The target is a HEAT repeat-containing protein from Bacteroidota.

Target sequence: MKFPTTPEDLKNELFNSVDKINQVGDLRIRQLIQILPKVSDEIIIEGIIQVFEDENRVDSVYTDQKYAGIILKKLNPKTEESAASILSRTLKNWNKSVEELPFWMKDNYGIESVKQVFSELEKTNLTSLESEKLKTMKRFLGIKS

Starting antibody Fv, with heavy and light chains each numbered sequentially: VH: QVQLVQSGAEVKKPGSSVKVSCKASGGTFRYDEVSWVRQAPGQGLEWMGWIILYYGLTNYAQKFQGRVIITADESSNTAYMELNSLKSEDTAVYYCAKAQKKKSGNDVTYSSHLLAIWGQGTMVTVSS VL: DIVLTQTPLSLPVSLGDQASISCRSSQSVLQGNRKTSVHWYLQKPGQSPKLLIYKISNRESGVPDRFSGSGSGTDFTLKISRVEAEDLGVYFCSQVNPNDQITFGAGTKLELK

The predicted pose of the binder on its target:
């Protein structure tokens, strides 16, 4: 297993680990998680957000994103990237079962900042699917209306 | 290299509107926050708002709420700032600016509000 | 809303002097998950502003080491150890509130005596 020195290294190692699930189960993912505390928060966040941006791995989207979400939950990395930016980068491709992403956003930005960004994003020209994903994030976070 | 190129200077009458463009080149602009900042002659910097191009998601300074409309054309990597009901006090240079990822060894640093890249500015003169 | 108060508004110097510019924020850390960074910009006459110092104390690429930033809480300082002619211009600090809105200080004009 390669120590990630770039966001792309982390993304690619996560993808490789998912691709080997049928051979070794989650062993490579558990090994990756053990080394990540030595990796900077900026690399962790950027690599994980790039997993959510990926559109080329249609058959493994849920598994990719679920392990990305588990990494966010376990490491709780911090960022100065705005909530608006993170949500804009992730909403389109976010799998609605990956609750770790909206919870990590709440922990990093606070519930009031996240509510404000959700409200402003609802005023934009969202697709039907994007609107449903946003409603699902709101349900996870207990946001009424 | 990422560059921001703005539209040319404009002279306007009070009560009219102006629309300034800001085109990014040399990279991808899609998820970046593009801010608009103005500077009246001899005065300081005044943030007006930002946009994220992909959704057209905006945030406006309270002073400009209701008068400024920030829009984007993602396909052309261009942001626009429209200021309505112009007054002589709106005479200023209007800048667009954006953040840039900072790389230091193994670390990548990004702050959405760190205005590292600035357009050349667009002078808007409002005179009767 | 954050108000940034810069002092002095005008700073006359001789070349080679040490210069110090203060930026004071009106808000303390009362928002729970606060993510406040202070940045410094230099605007030379006829030019766009340029990023000088980011996240309190980090120099932008190409910025000489005679520039240093420091501070915590509500009080931040930019220092120039030996002023050179190319350092003349207006210095602005900036800060961001929890709603991702940017505020600039009024500026400090560094100028020759």
């Amino acid at each position: 297993m390669k120590f990630p020195t770039t966001p792309e290294d982390l993304k690619n190692e996560l993808f490789n680990s998912v691709d080997k699930i049928n051979q070794v189960g989650d062993l490579r993912i558990r090994q990756l998680i053990q080394i990540l505390p030595k990796v900077s928060d900026e690399i962790i966040i950027e690599g994980i957000i790039q997993v959510f941006e990926d559109e080329n791995r249609v058959d493994s989207v849920y598994t990719d994103q679920k392990y990305a979400g588990i990494i966010l939950k376990k490491l709780n990395p911090k960022t100065e990237e705005s909530a608006a930016s993170i949500l804009s980068r992730t909403l389109k491709n976010w799998n609605k079962s990956v609750e770790e992403l909206p919870f990590w956003m709440k922990d990093n930005y606070g519930i009031e900042s996240v509510k404000q960004v959700f409200s402003e994003l609802e005023k934009t020209n969202l697709t039907s699917l994007e609107s449903e994903k946003l409603k699902t994030m709101k349900r996870f976070l207990g946001i009424k209306s | 290299q990422v560059q921001l190129v703005q539209s040319g200077a404009e002279v306007k009458k009070p009560g009219s509107s102006v629309k300034v463009s800001c085109k990014a080149s040399g990279g991808t602009f899609r998820y970046d926050e593009v801010s608009w900042v103005r500077q009246a002659p001899g005065q300081g910097l005044e943030w007006m708002g930002w946009i994220i191009l992909y959704y057209g998601l905006t945030n406006y300074a309270q002073k400009f709420q209701g008068r400024v409309i920030i829009t984007a054309d993602e396909s052309s990597n261009t942001a626009y700032m429209e200021l309505n009901s112009l007054k002589s006090e709106d005479t200023a240079v209007y800048y667009c600016a954006k953040a840039q990822k900072k790389k230091s060894g193994n670390d990548v640093t990004y702050s959405s509000h760190l205005l590292a890249i600035w357009g050349q500015g667009t002078m808007v003169t409002v005179s009767s | 809303d954050i108000v940034l108060t810069q002092t002095p508004l005008s700073l006359p110097v001789s070349l080679g002097d040490q210069a110090s510019i203060s930026c004071r924020s009106s808000q303390s850390v009362l928002q729970g998950n606060r993510k406040t960074s202070v940045h410094w910009y230099l605007q030379k006459p006829g030019q766009s502003p340029k990023l000088l110092i980011y996240k309190i104390s980090n120099r932008e690429s190409g910025v000489p080491d005679r520039f240093s930033g420091s501070g915590s809480g509500t009080d931040f300082t930019l220092k120039i150890s030996r002023v050179e002619a190319e350092d003349l211009g207006v210095y602005f600090c900036s800060q961001v509130n929890p709603n991702d809105q940017i505020t600039f200080g009024a500026g400090t004009k560094l100028e020759l005596k």

All structures and changes in binding described here are computed predictions, not measurements.

The first candidate combines heavy Leu57His and heavy Tyr110Pro, and it is predicted to bind far less strongly than the starting design. Leu57, in CDR-H2, rests against target Ala84, Glu120 and Leu121, while Tyr110, in CDR-H3, lies against target Glu81. Histidine may be too polar for the first patch, and proline may distort the loop. No reliable bound structure emerges, however, and neither edit can be blamed alone. Both are dropped.

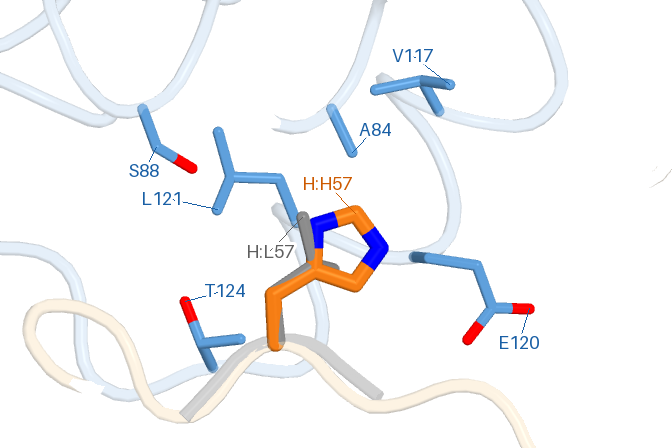
Heavy Leu57His, with the old side chain gray, the new one orange, and target residues including Ala84, Glu120 and Leu121 blue. These views use one predicted model apiece and draw its polar contacts as dashes; the text goes by what most predictions agree on, which may be fewer bonds.

Computationally, the candidate carrying heavy Arg30Phe binds unfavorably compared with the starting design. This CDR-H1 arginine sits near target Lys92, so removing its positive charge might seem helpful. Yet phenylalanine finds no lasting contact, and heavy Glu33 loses its hydrogen bond to target Ser82. Any relief from repulsion seems to be outweighed, and arginine stays.

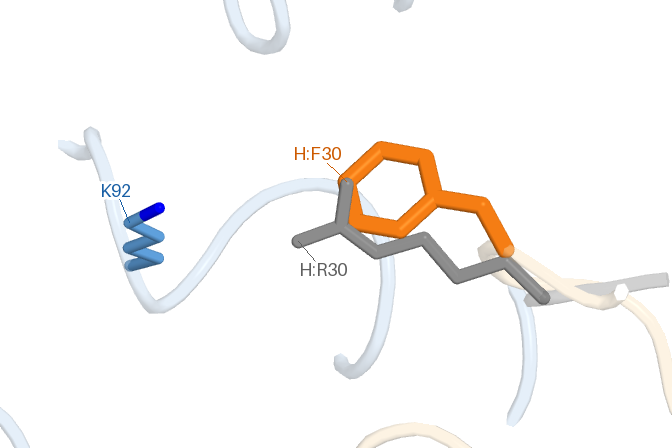
Heavy Arg30Phe, shown with target Lys92.

The light Ile102Leu candidate is also built from the starting design, and it is the stronger predicted binder. Neither side chain at this CDR-L3 position keeps contact with the target. Elsewhere, hydrogen bonds appear from heavy Ser112 to target Ser82 and from light Asn99 to target Ser113. Moving the side chain's branch point may adjust the antibody's internal packing and so reposition its loops. This becomes the best design so far.

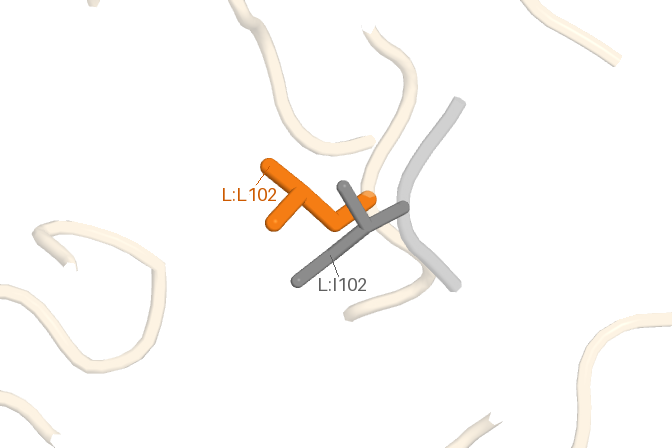
Light Ile102Leu, with no target residue near enough to draw.

Incorporating heavy Ile52Asp and light Thr36Trp is expected to reduce affinity sharply. Ile52, in CDR-H2, fits against target Ala84 and Ser88 on a helix, whereas Thr36, in CDR-L1, only grazes target Glu80. The candidate cannot be placed on the target with confidence. Burying a charge against the helix could be costly, as could accommodating tryptophan, but the effects cannot be separated. Neither edit is kept.

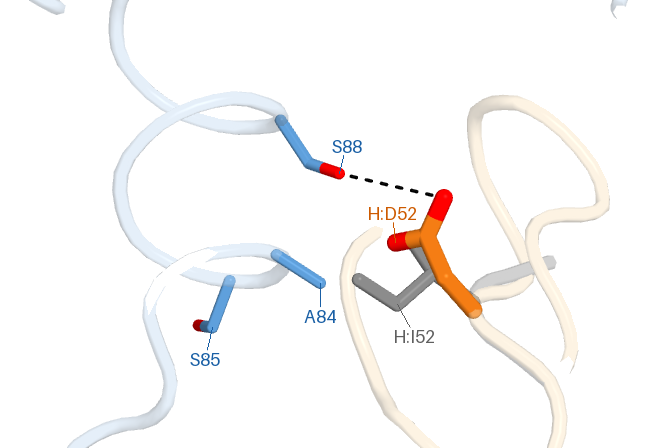
Heavy Ile52Asp, shown with target Ala84, Ser85 and Ser88.

Assessed for binding, the light Asp100Gln candidate is predicted to be far weaker than the best design so far. In CDR-L3, aspartate sits against target Ser82. The longer, neutral glutamine hardly touches that serine, and neighboring light Asn99 loses its hydrogen bond to target Ser113. Aspartate's size or charge may help hold this loop in position, and it is retained.

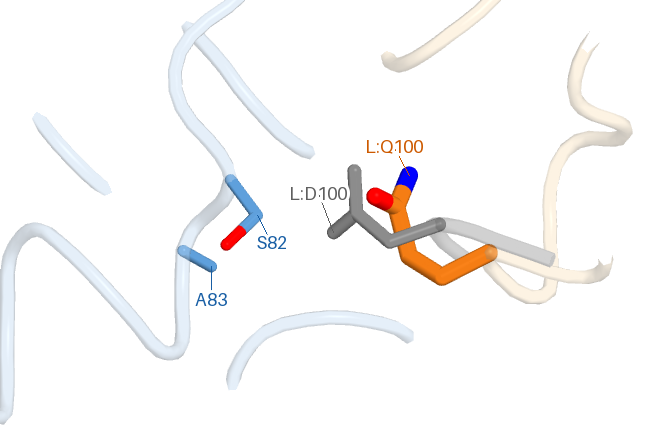
Light Asp100Gln, shown with target Ser82 and Ala83.

In the computation, the candidate carrying light Asp100Tyr binds very unfavorably compared with the best design so far. Tyrosine keeps contact with target Ser82 and also reaches target Tyr109. However, the bond from light Asn99 to target Ser113 disappears again, and heavy Asn106 leaves target Thr5. Both larger, uncharged replacements thus cost the same neighboring bond, which suggests that aspartate supports the loop's geometry. The edit is discarded.

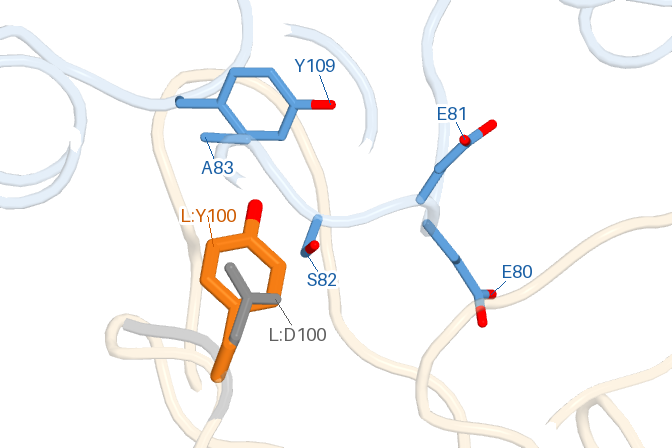
Light Asp100Tyr, shown with target residues including Ser82 and Tyr109.

Built from the best design so far, the candidate with light Lys35Arg and light Val96Ala is the stronger predicted binder. In CDR-L1, arginine only brushes target Thr79 and Glu80, as lysine does, and position 96 in CDR-L3 makes no lasting target contact in either form. The contact changes lie in the heavy chain. Ile52 gains target Ser85, while Ser112 trades a hydrogen bond to target Ser82 for a backbone bond with target Glu80 and contact with target Glu81. The benefit seems indirect and cannot be assigned to either edit. Both are carried forward.

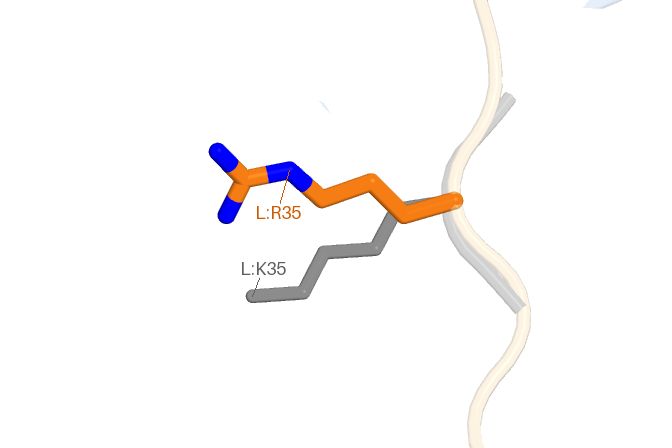
Light Lys35Arg, with no target residue near enough to draw.

Incorporating light Asn99Asp is predicted to reduce affinity. This CDR-L3 asparagine hydrogen-bonds to target Ser113, but aspartate holds no stable contact. Light Pro98 also loses its backbone bond to that serine, and light Arg34 loses its bonds to the backbone of target Glu80 and Glu81. Since the shape scarcely changes, the new charge or the missing amide donor may be responsible. Asparagine stays.

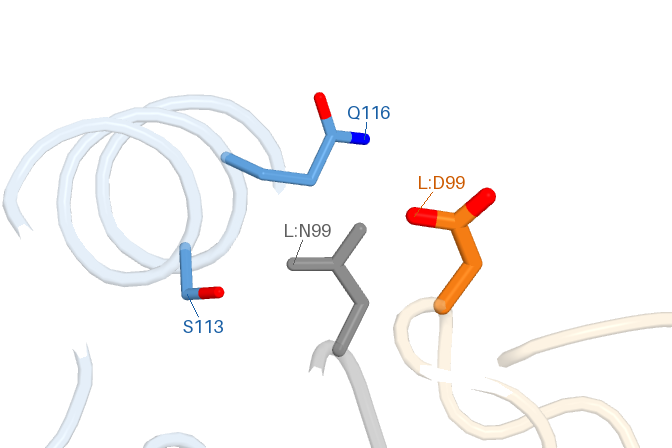
Light Asn99Asp, shown with target Ser113 and Gln116.

When heavy Glu33Leu is assessed, the candidate is predicted to bind more strongly than the best design so far. In CDR-H1, glutamate's hydrogen bond to target Ser82 gives way to leucine packing against the same residue. Light Arg35 settles against target Glu80, although heavy Ile52 leaves target Ser85 and light Arg34 loses its bonds to the target backbone. Burying leucine plausibly costs less than stripping water from a carboxylate, even one that makes a hydrogen bond. The edit is kept.

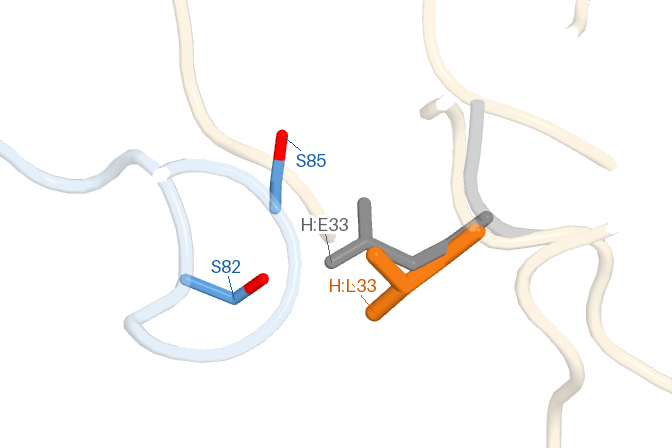
Heavy Glu33Leu, shown with target Ser82 and Ser85.

Computationally, the candidate carrying heavy Lys101Glu and light Asn99Leu binds comparably to the best design so far. Reversing the charge in CDR-H3 removes a salt bridge to target Glu46, but heavy Lys102 now touches that residue and pairs with target Glu81. Light Leu99 replaces a hydrogen bond with packing against target Ser113 and Gln116. The new contacts may offset these and other losses, or one edit may mask the other. Neither is adopted.

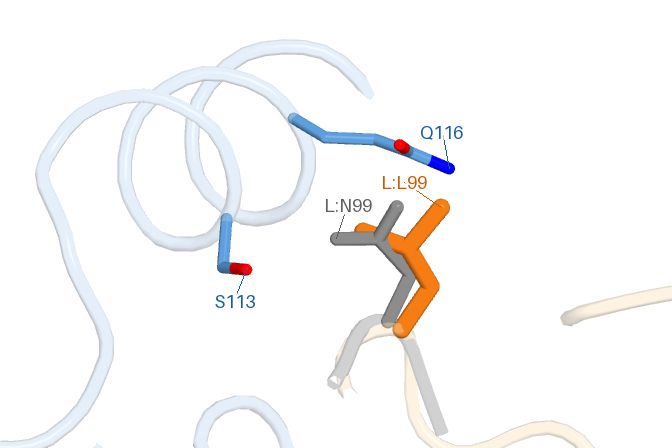
Light Asn99Leu, shown with target Ser113 and Gln116.

The heavy Ser112Tyr candidate, made from the best design so far, is much the weaker predicted binder. This CDR-H3 serine nestles against target Glu81 and Ser82 and hydrogen-bonds to the target backbone at Glu80 and Ser82. Tyrosine retains only the packing against Ser82, and heavy Tyr31, heavy Leu33 and light Pro98 all lose contacts. The ring probably prevents the close approach that backbone bonds require, and serine stays.

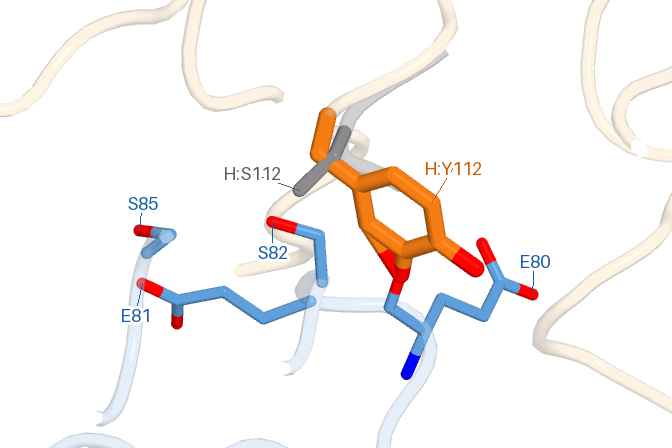
Heavy Ser112Tyr, shown with target Glu80, Glu81, Ser82 and Ser85.

Introducing light Asn33Leu is expected to lower affinity. In CDR-L1, asparagine hydrogen-bonds to the backbone of target Asp107. Leucine is similar in size, but its side chain cannot make that bond and merely skims target Asn108. Nearby, light Arg35 takes over from light Arg34 against target Tyr109. The lost polar anchor is the likely cost, and the edit is dropped.

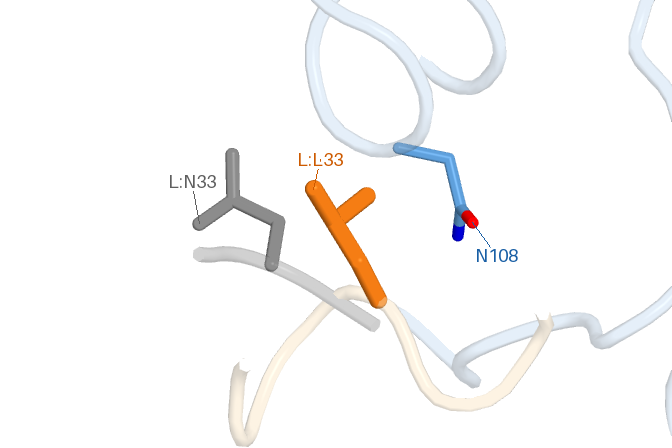
Light Asn33Leu beside target Asn108, with the old binder overlaid on the new pose.

Evaluated against the target, the heavy Tyr31Glu candidate is predicted to bind far less strongly than the best design so far. This CDR-H1 tyrosine lies across target Ser88 and Arg89, and its backbone bonds to target Ser85. Glutamate keeps only the Arg89 contact and brings a negative charge near target Glu53. Heavy Ser112 also loses its backbone bond with target Glu80. Lost ring packing and repulsion probably both contribute, so tyrosine is retained.

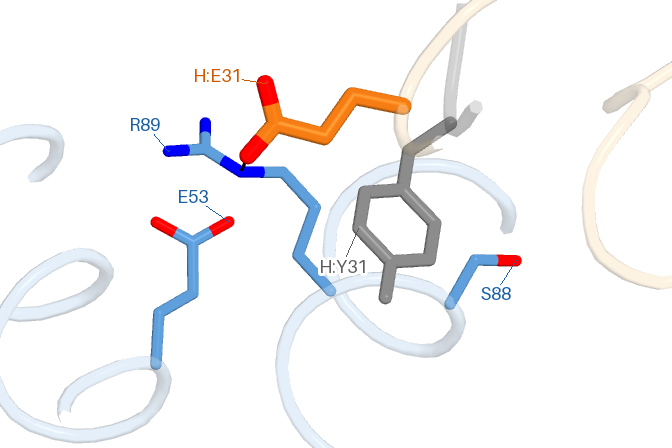
Heavy Tyr31Glu, shown with target Glu53, Ser88 and Arg89.

As modelled, the candidate carrying heavy Tyr54Ser binds unfavorably compared with the best design so far. This CDR-H2 tyrosine makes only glancing contact with target Lys92 and Glu130, and serine is similarly marginal against target Ser88. Meanwhile, heavy Ile52 shifts from target Ser88 to Ser85. The direct contacts explain little, though the ring may help shape the loop. The edit is set aside.

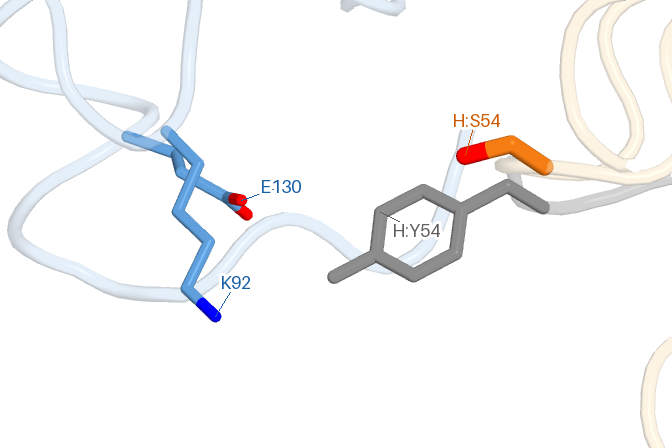
Heavy Tyr54Ser, shown with target Lys92 and Glu130.

A candidate with heavy Ile52Ala and light Arg34Tyr is built from the best design so far, and it is by far the weaker predicted binder. Alanine loses target Ala84 and scarcely reaches target Ser88. In CDR-L1, tyrosine lies against target Glu80, leaving target Tyr109 to light Arg35. Heavy Leu33 also parts from target Ser82. A gap against the helix is a plausible cause, but Ile52 is never edited alone, so its share is uncertain. Neither edit is kept.

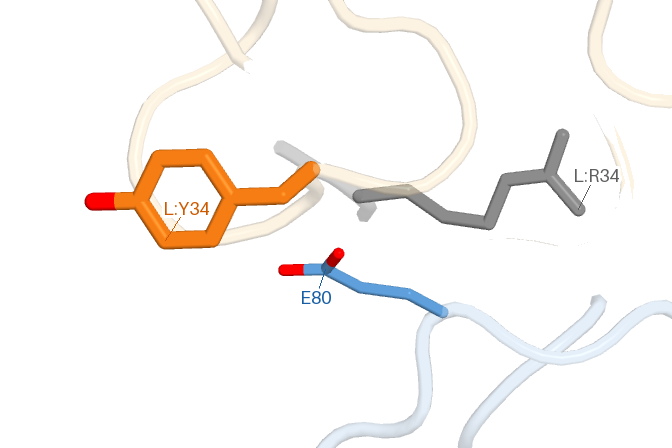
Light Arg34Tyr beside target Glu80, with the old binder overlaid on the new pose.

The best design overall carries heavy Glu33Leu with light Lys35Arg, Val96Ala and Ile102Leu, and it is predicted to bind far more strongly than the starting design.

Final sequence: VH: QVQLVQSGAEVKKPGSSVKVSCKASGGTFRYDLVSWVRQAPGQGLEWMGWIILYYGLTNYAQKFQGRVIITADESSNTAYMELNSLKSEDTAVYYCAKAQKKKSGNDVTYSSHLLAIWGQGTMVTVSS VL: DIVLTQTPLSLPVSLGDQASISCRSSQSVLQGNRRTSVHWYLQKPGQSPKLLIYKISNRESGVPDRFSGSGSGTDFTLKISRVEAEDLGVYFCSQANPNDQLTFGAGTKLELK

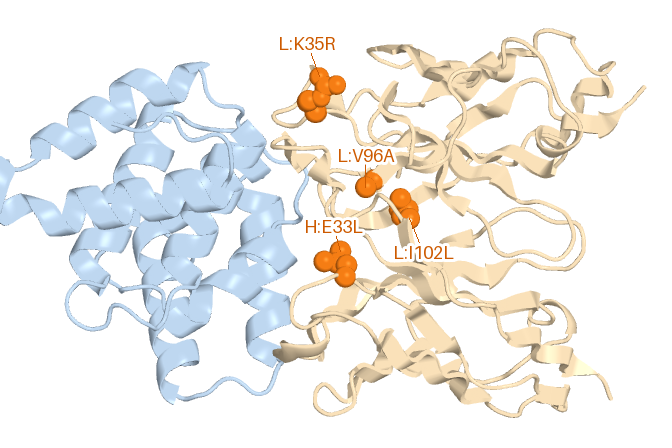
The final complex, with the target pale blue, the binder pale orange, and side chains that differ from the start as orange spheres.

For this target, the predictions favor aromatic and nonpolar side chains along its helical surface from Ser82 to Arg89, supplied by heavy Tyr31, Leu33, Trp50, Ile52, Tyr55 and Leu57. They favor a small residue at heavy 112, where serine approaches the target backbone closely. Positive side chains at light 35 and 55 sit beside target Glu80, while light Asn33 and Asn99 provide hydrogen bonds to target Asp107 and Ser113, respectively. Residues with little direct contact also appear to matter, including light Leu102 and heavy Arg30 and Tyr54. The predictions argue against bulk at heavy 112, negative charge at heavy 31 or light 99, a nonpolar side chain at light 33, and larger, neutral replacements for light Asp100.